A minibinder series against a flavodoxin-like protein

The target is a flavodoxin-like domain-containing protein from the Terrabacteria group, possibly one domain of it: MNYKVVYFSRTGTSKRVANKIADKLSCETVEINDYMNWKGLIGFIKGGYYASRNKEIEISLSGSVENSDEIVLVTPLWAGGPAPAVMSFLKKFPSDKVHLVVTSKGSTIKNHSSGYKSVTSIVRSNNNEDSAIEDLISNLSK

The starting design is a 69-residue minibinder: SYSDKEIAEAGFALTQFAKMFRREGLNIAFADFALEKLKDPTRENVEEIAEQFKEQFIKYGDFDGFLDQ

Computed backbone of the complex, before any changes:
Amino acid sequence: MNYKVVYFSRTGTSKRVANKIADKLSCETVEINDYMNWKGLIGFIKGGYYASRNKEIEISLSGSVENSDEIVLVTPLWAGGPAPAVMSFLKKFPSDKVHLVVTSKGSTIKNHSSGYKSVTSIVRSNNNEDSAIEDLISNLSK
Amino acid sequence: SYSDKEIAEAGFALTQFAKMFRREGLNIAFADFALEKLKDPTRENVEEIAEQFKEQFIKYGDFDGFLDQ
């Protein structure tokens, strides 16, 4: 099984998690980029609206996922679901080939939460990052 | 600073969230205040309502962890 770790990150937490997973799997990362301004208070409001409405946005990838049978997809939690860039990626990649990893401060995914091969919640207030990553890696090794 | 397009998009988003708050019975007094202010979606009004709405989004809009990551 050839994995890649695909991620979107606004401020770096999902990127750090994606890199940790990719190191443990000895595989490459692919960054999802968008062309939106999510900064500041207005960005916060816009981000919530885009995520809650599942609005498709323009994205680009830093690499290819064509040769991957399954991927690990790392996203921050935005309005109860994946970030808009991640949702836009998922319109073009079969979700049943995706092991979703959601990073959050205290909540877990509630929207767009089904149809993935697996879902892992990394919740800062629960201090569960290491155990959640080990569980994910163990499951992928089956 | 934010562009006029970003301000307009935020004003529209805030209006939709205030309508949702009113529909769901979430802090109706705040929702009505926000809707009244947003009838005139100037940059000043949008930024003011966005600031006040931030904690409401976290609490009632299931945005915990939103944009912090």

All structures and binding effects here are computed, not measured.

The binder sits against the target helix running from L41 to R53. Its first helix covers target I42, I45 and Y49, its third covers L41 and F44, and its Y2 hydrogen bonds to the backbone of target L41 and I42. The fourth helix and tail reach past F44 to the target loops around R10, W78 and S107. Each round modifies the parent sequence, the best design so far.

The first round examines F63M, in the binder's fourth helix. Predicted binding is essentially unaffected, and the parent sequence stays. F63 has no stable contact, whereas methionine lies against target F44, G48, W78 and A79. Binder F66 meanwhile trades target G48 for R10 and W38. The added contacts bring no clear benefit.

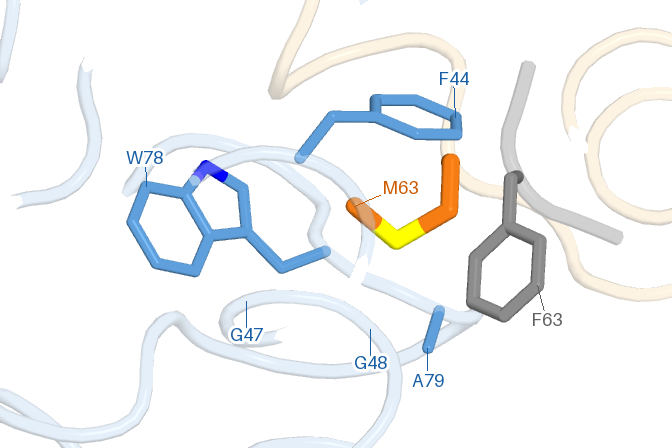
F63M, with the old side chain gray, the new one orange, and target F44, G47, G48, W78 and A79 blue. The close-ups each come from a single predicted structure, whose polar contacts are dashed; only those that persist from model to model count as bonds in the text.

In the D62L variant, the modelled interaction is strengthened, and the replacement is carried forward. This fourth-helix position gives up a salt bridge to target K110, and leucine finds no lasting partner. However, binder F63 now meets target F44, and binder G65 and F66 form backbone hydrogen bonds with target A79. Leucine, a better helix former than aspartate, may help position this segment.

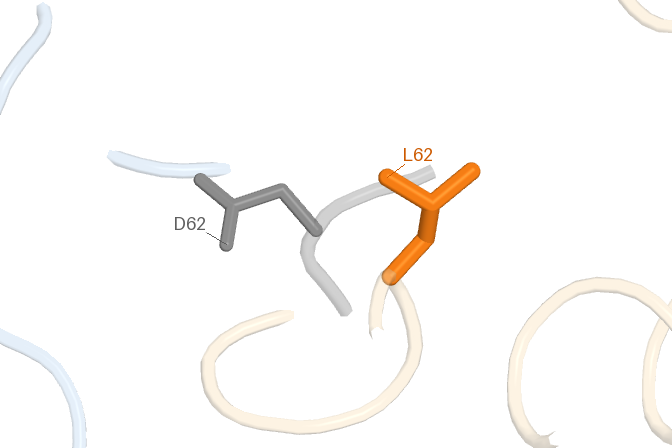
D62L, with the old binder overlaid on the new pose and no target residue near enough to draw.

Upon F57M, in the third helix, the complex is predicted to form more readily, and the parent sequence takes the replacement. The ring's contact with target F44 disappears and methionine makes no steady substitute, but binder F53 reaches target I45. The benefit may come from letting neighbours repack.

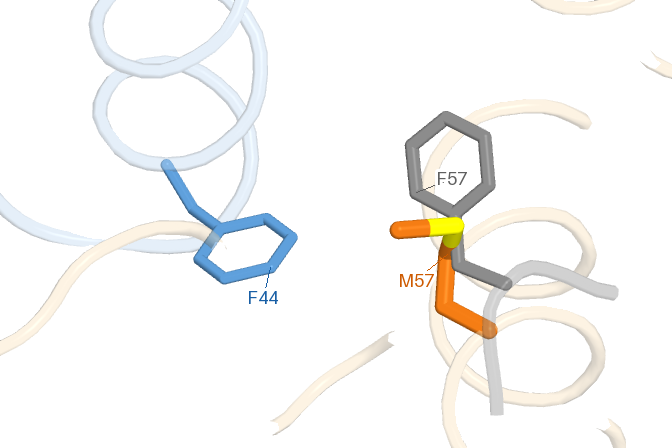
F57M beside target F44.

Here L67K is examined, in the fourth helix. Predicted binding is greatly diminished, so leucine stays. L67 nestles among target R10, F44, G47 and W78 and hydrogen bonds to R10 through its backbone. Lysine keeps none of this, and the binder's tail loses hydrogen bonds too. A positive charge probably sits poorly between aromatic rings and an arginine.

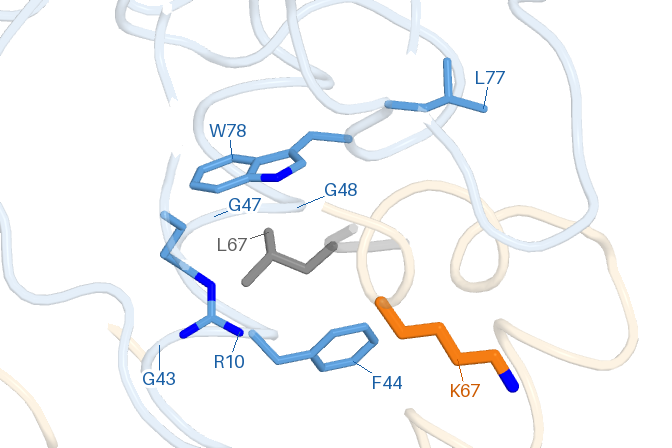
L67K with target R10, F44, G47 and W78.

In the F63M variant, now built on L62 and M57, the computed interaction is strengthened, and methionine is kept. Both side chains touch target F44. Elsewhere, binder K54 gains target F44, and binder G65 gains a backbone hydrogen bond with target G80. The value of a flexible side chain here seems to depend on its neighbours.

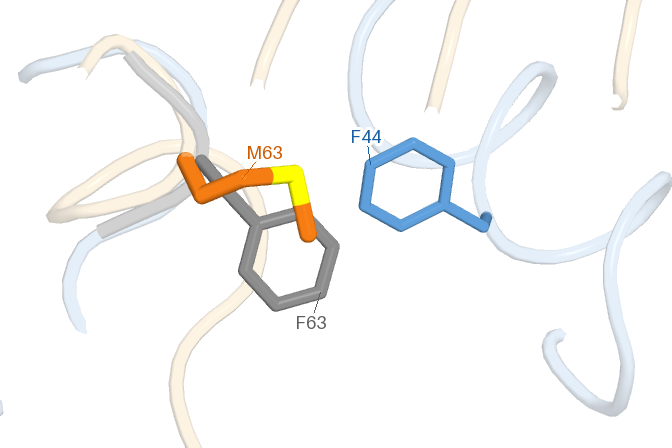
F63M next to target F44.

Upon F66Q, the complex is expected to form far less readily, and the parent sequence stands. From the fourth helix, F66 covers target F44 and G48 and pairs its backbone with A79, while glutamine only grazes F44. Binder E6 and E9 also lose polar links to target K46 and Y50. An amide is probably a poor substitute for a ring on this nonpolar surface.

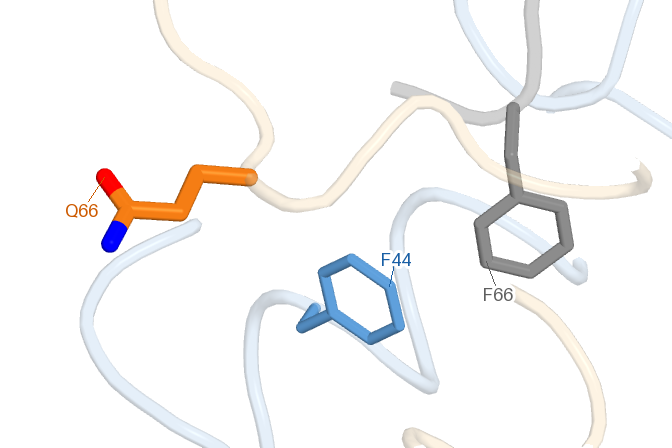
F66Q near target F44, with the old binder overlaid on the new pose.

Here L14I, D64N and L67S are examined together. Modelled binding is sharply diminished, and none is kept. In the first helix, I14 scarcely reaches target I45, which leucine covered. N64 retains a hydrogen bond to target S107 but loses aspartate's bonds to the G106 and S107 backbone. S67 largely vacates leucine's site around target F44 and W78. That loss echoes L67K, but the three effects cannot be separated.

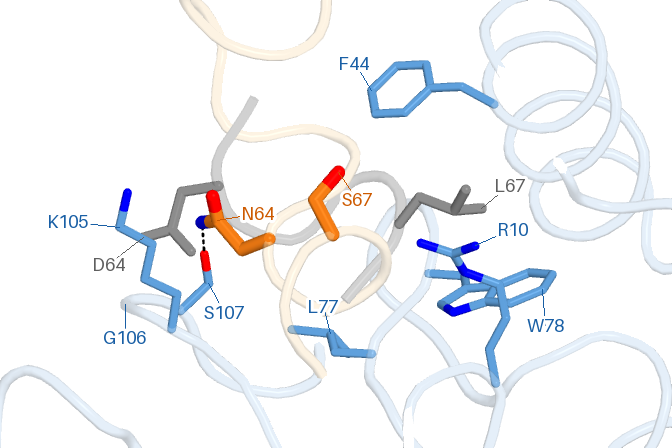
D64N and L67S with target R10, F44, W78, K105, G106 and S107.

In the Y2I variant, the predicted interaction is weakened, and tyrosine stays in the N-terminal loop. Isoleucine still touches target I42, but the hydrogen bonds to the L41 and I42 backbone vanish and the binder shifts. Backbone groups at the start of a helix often lack partners, which may be why a hydroxyl suits this spot.

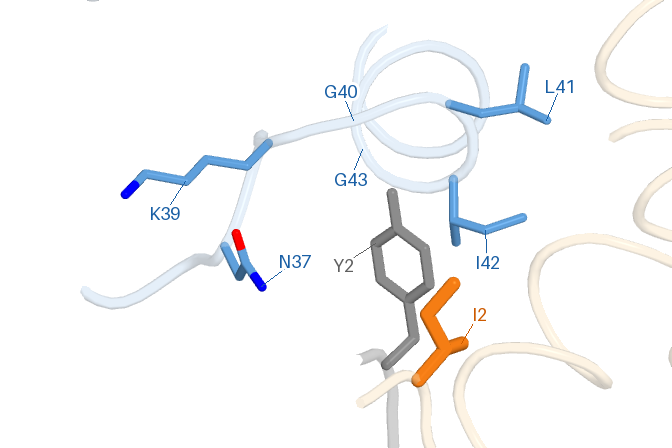
Y2I with target N37, K39, G40, L41, I42 and G43.

Upon Y2E, the modelled complex forms less readily, and the replacement is dropped. Glutamate holds neither tyrosine's hydrogen bonds nor its contact with target I42, and the pose again moves. A polar group without the ring's reach and surface appears insufficient.

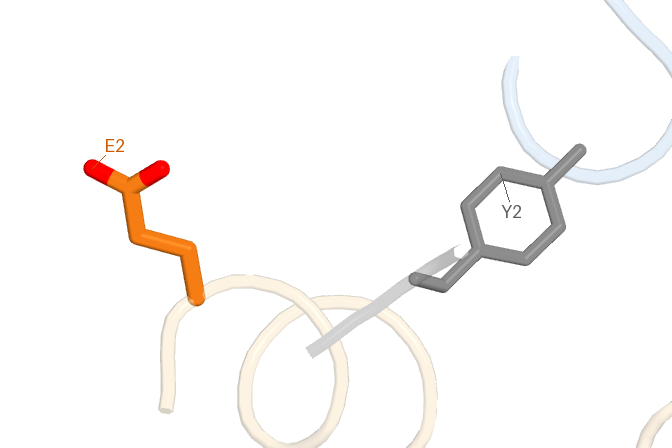
Y2E, with the old binder superposed on the new pose and no target residue near enough to draw.

Here A13Q, F17L and E47L are examined together. Predicted binding is enhanced, and all three enter the parent sequence. In the first helix, Q13 adds target K46 to alanine's contact with Y49, and L17 meets Y49 as phenylalanine did. In the third, L47 rests on target I42, which glutamate only brushed. The pose shifts, bringing binder M57 and I58 onto target F44. Better nonpolar coverage may explain the gain, though no single replacement can be credited.

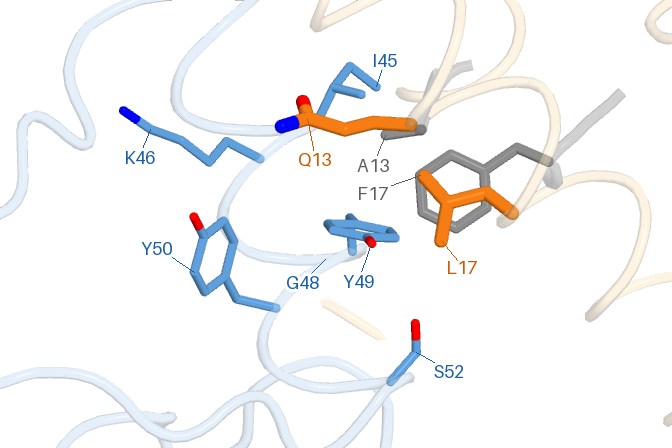
F17L and A13Q with target I45, K46, Y49 and Y50.

In the G61Q variant, the computed interaction is strengthened, and glutamine is carried forward. Glycine, in the loop before the fourth helix, hydrogen bonds through its backbone to target S107, whereas glutamine only skims G106 and S107. The contacts do not explain this improvement.

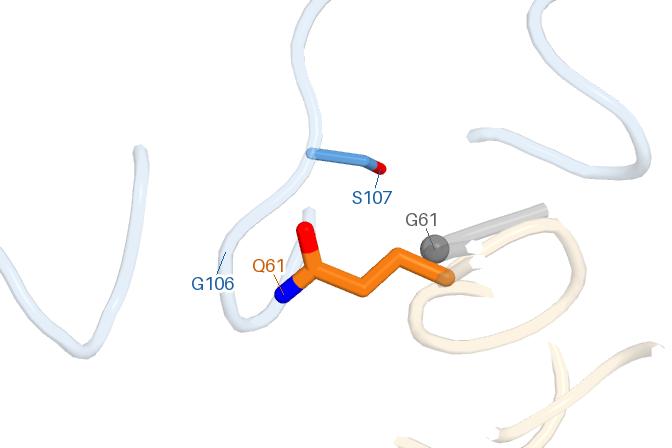
G61Q beside target G106 and S107.

Upon A10V, in the first helix, the complex is predicted to form about as readily, and alanine stays. Either side chain rests on target I42, although with valine binder Y2 loses its hydrogen bond to target L41. The extra bulk seems tolerated but unrewarded.

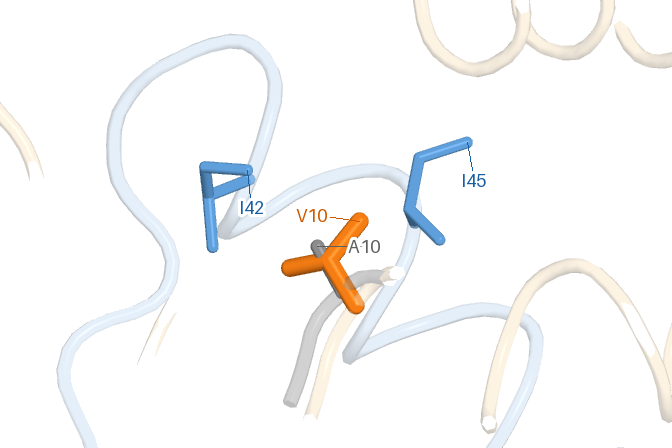
A10V with target I42 and I45.

This round examines Y2W. Expected binding is greatly diminished, and the parent sequence is unchanged. Tryptophan lies against target L41 and I42 without tyrosine's hydrogen bonds to their backbone, and binder A10 loses target I42. Together with Y2I and Y2E, this suggests that the position needs both a ring and a well-placed hydroxyl.

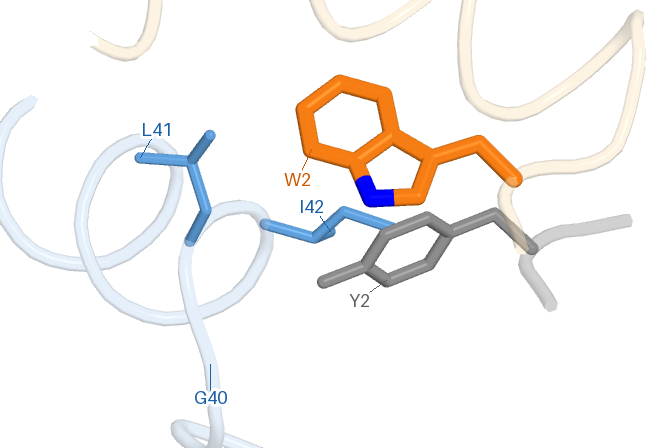
Y2W with target G40, L41 and I42.

In the F66P variant, the modelled interaction is weakened, so phenylalanine remains. By now F66 sits among target R10, W38, F44 and W78, with a backbone hydrogen bond to R10. Proline leaves that cluster and only brushes target K105. As with glutamine, losing the ring is a likely cause, and proline may also distort the helix.

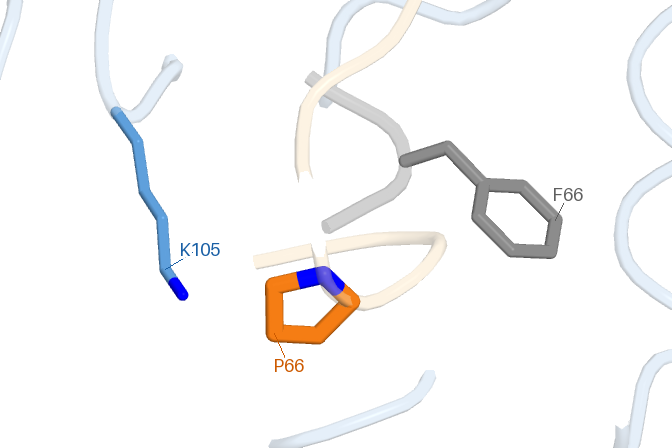
F66P near target K105, with the old binder overlaid on the new pose.

Upon L62N, the complex is predicted to form less readily, and leucine is retained. Asparagine keeps the backbone pairing with target A79, touches G80 and hydrogen bonds to S107, but binder F12 loses target Y49 and binder M63 loses target G47. Aspartate and asparagine both offer extra polar contacts yet trail leucine, so local conformation may matter more here.

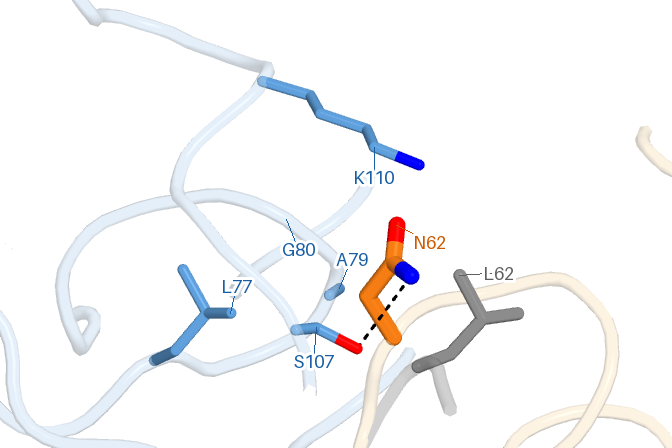
L62N with target L77, A79, G80, S107 and K110.

Here Q52K is examined, in the third helix. Computed binding is about the same, and the parent sequence stays. Neither side chain steadily engages the target, which probably explains why the added charge matters little.

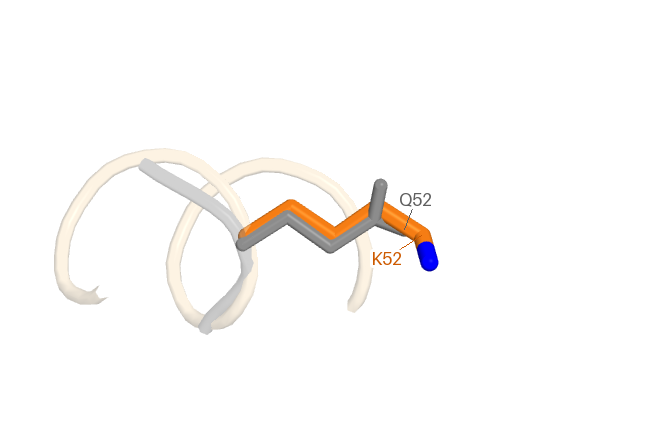
Q52K, with no target residue near enough to draw.

In the M63W variant, the predicted interaction is much weakened, and methionine stays. M63 fits against target F44, G47, G48, W78 and A79. Tryptophan loses G47 and W78, and binder D68 loses its salt bridge to target R124. The target's glycines seem to leave a shallow hollow that accepts methionine but is too tight for an indole.

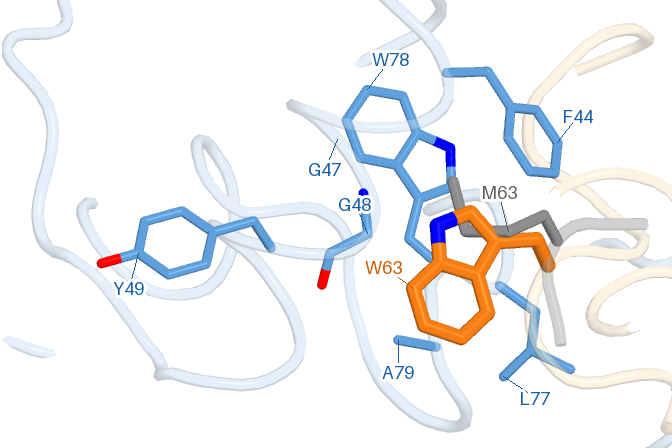
M63W with target F44, G47, G48, W78 and A79.

Upon L14V, the modelled complex forms about as readily, and leucine is kept. Both side chains meet target I45. Binder L17 moves from target Y49 to I45, joined there by binder A50, perhaps compensating for the smaller valine.

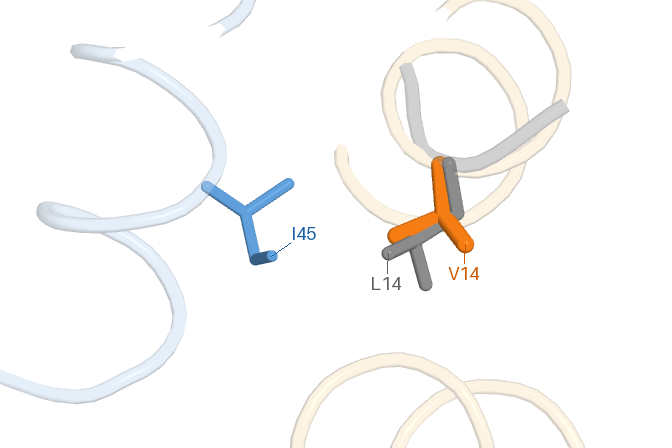
L14V beside target I45.

The best design carries A13Q, F17L, E47L, F57M, G61Q, D62L and F63M. It is predicted to bind far better than the start, with a confidently modelled interface: SYSDKEIAEAGFQLTQLAKMFRREGLNIAFADFALEKLKDPTRENVLEIAEQFKEQMIKYQLMDGFLDQ

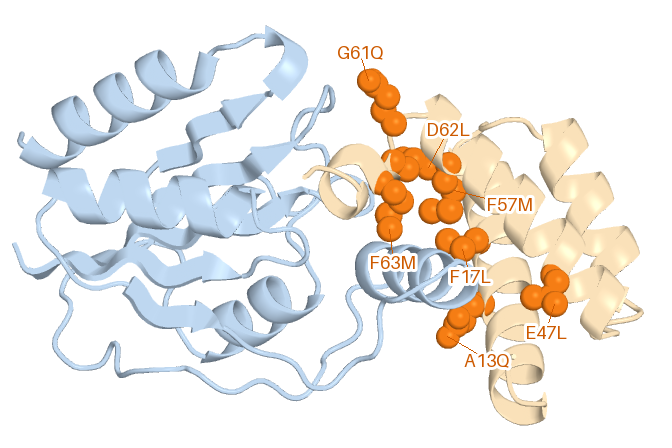
The whole final complex, with the target pale blue, the binder pale orange and side chains that differ from the start as orange spheres.

Against this target, the predictions favor largely nonpolar coverage of its exposed L41, I42, F44, I45 and Y49, supplied by binder positions 10 to 17 and 50 to 58. Binder positions 10 and 14 each tolerate valine. Tyrosine is preferred at 2, where it bonds to the start of the target helix. Around target F44 and W78, the favored binder residues are flexible methionine at 63, aromatic phenylalanine at 66 and aliphatic leucine at 67. Binder D64 hydrogen bonds to the target loop from K105 to S107, although its contribution is never isolated. Binder M57, Q61 and L62 are also favored, apparently for indirect reasons.

The predictions disfavor giving up the tyrosine at 2, a short polar side chain at 62, tryptophan at 63, loss of the ring at 66 and a positive charge at 67.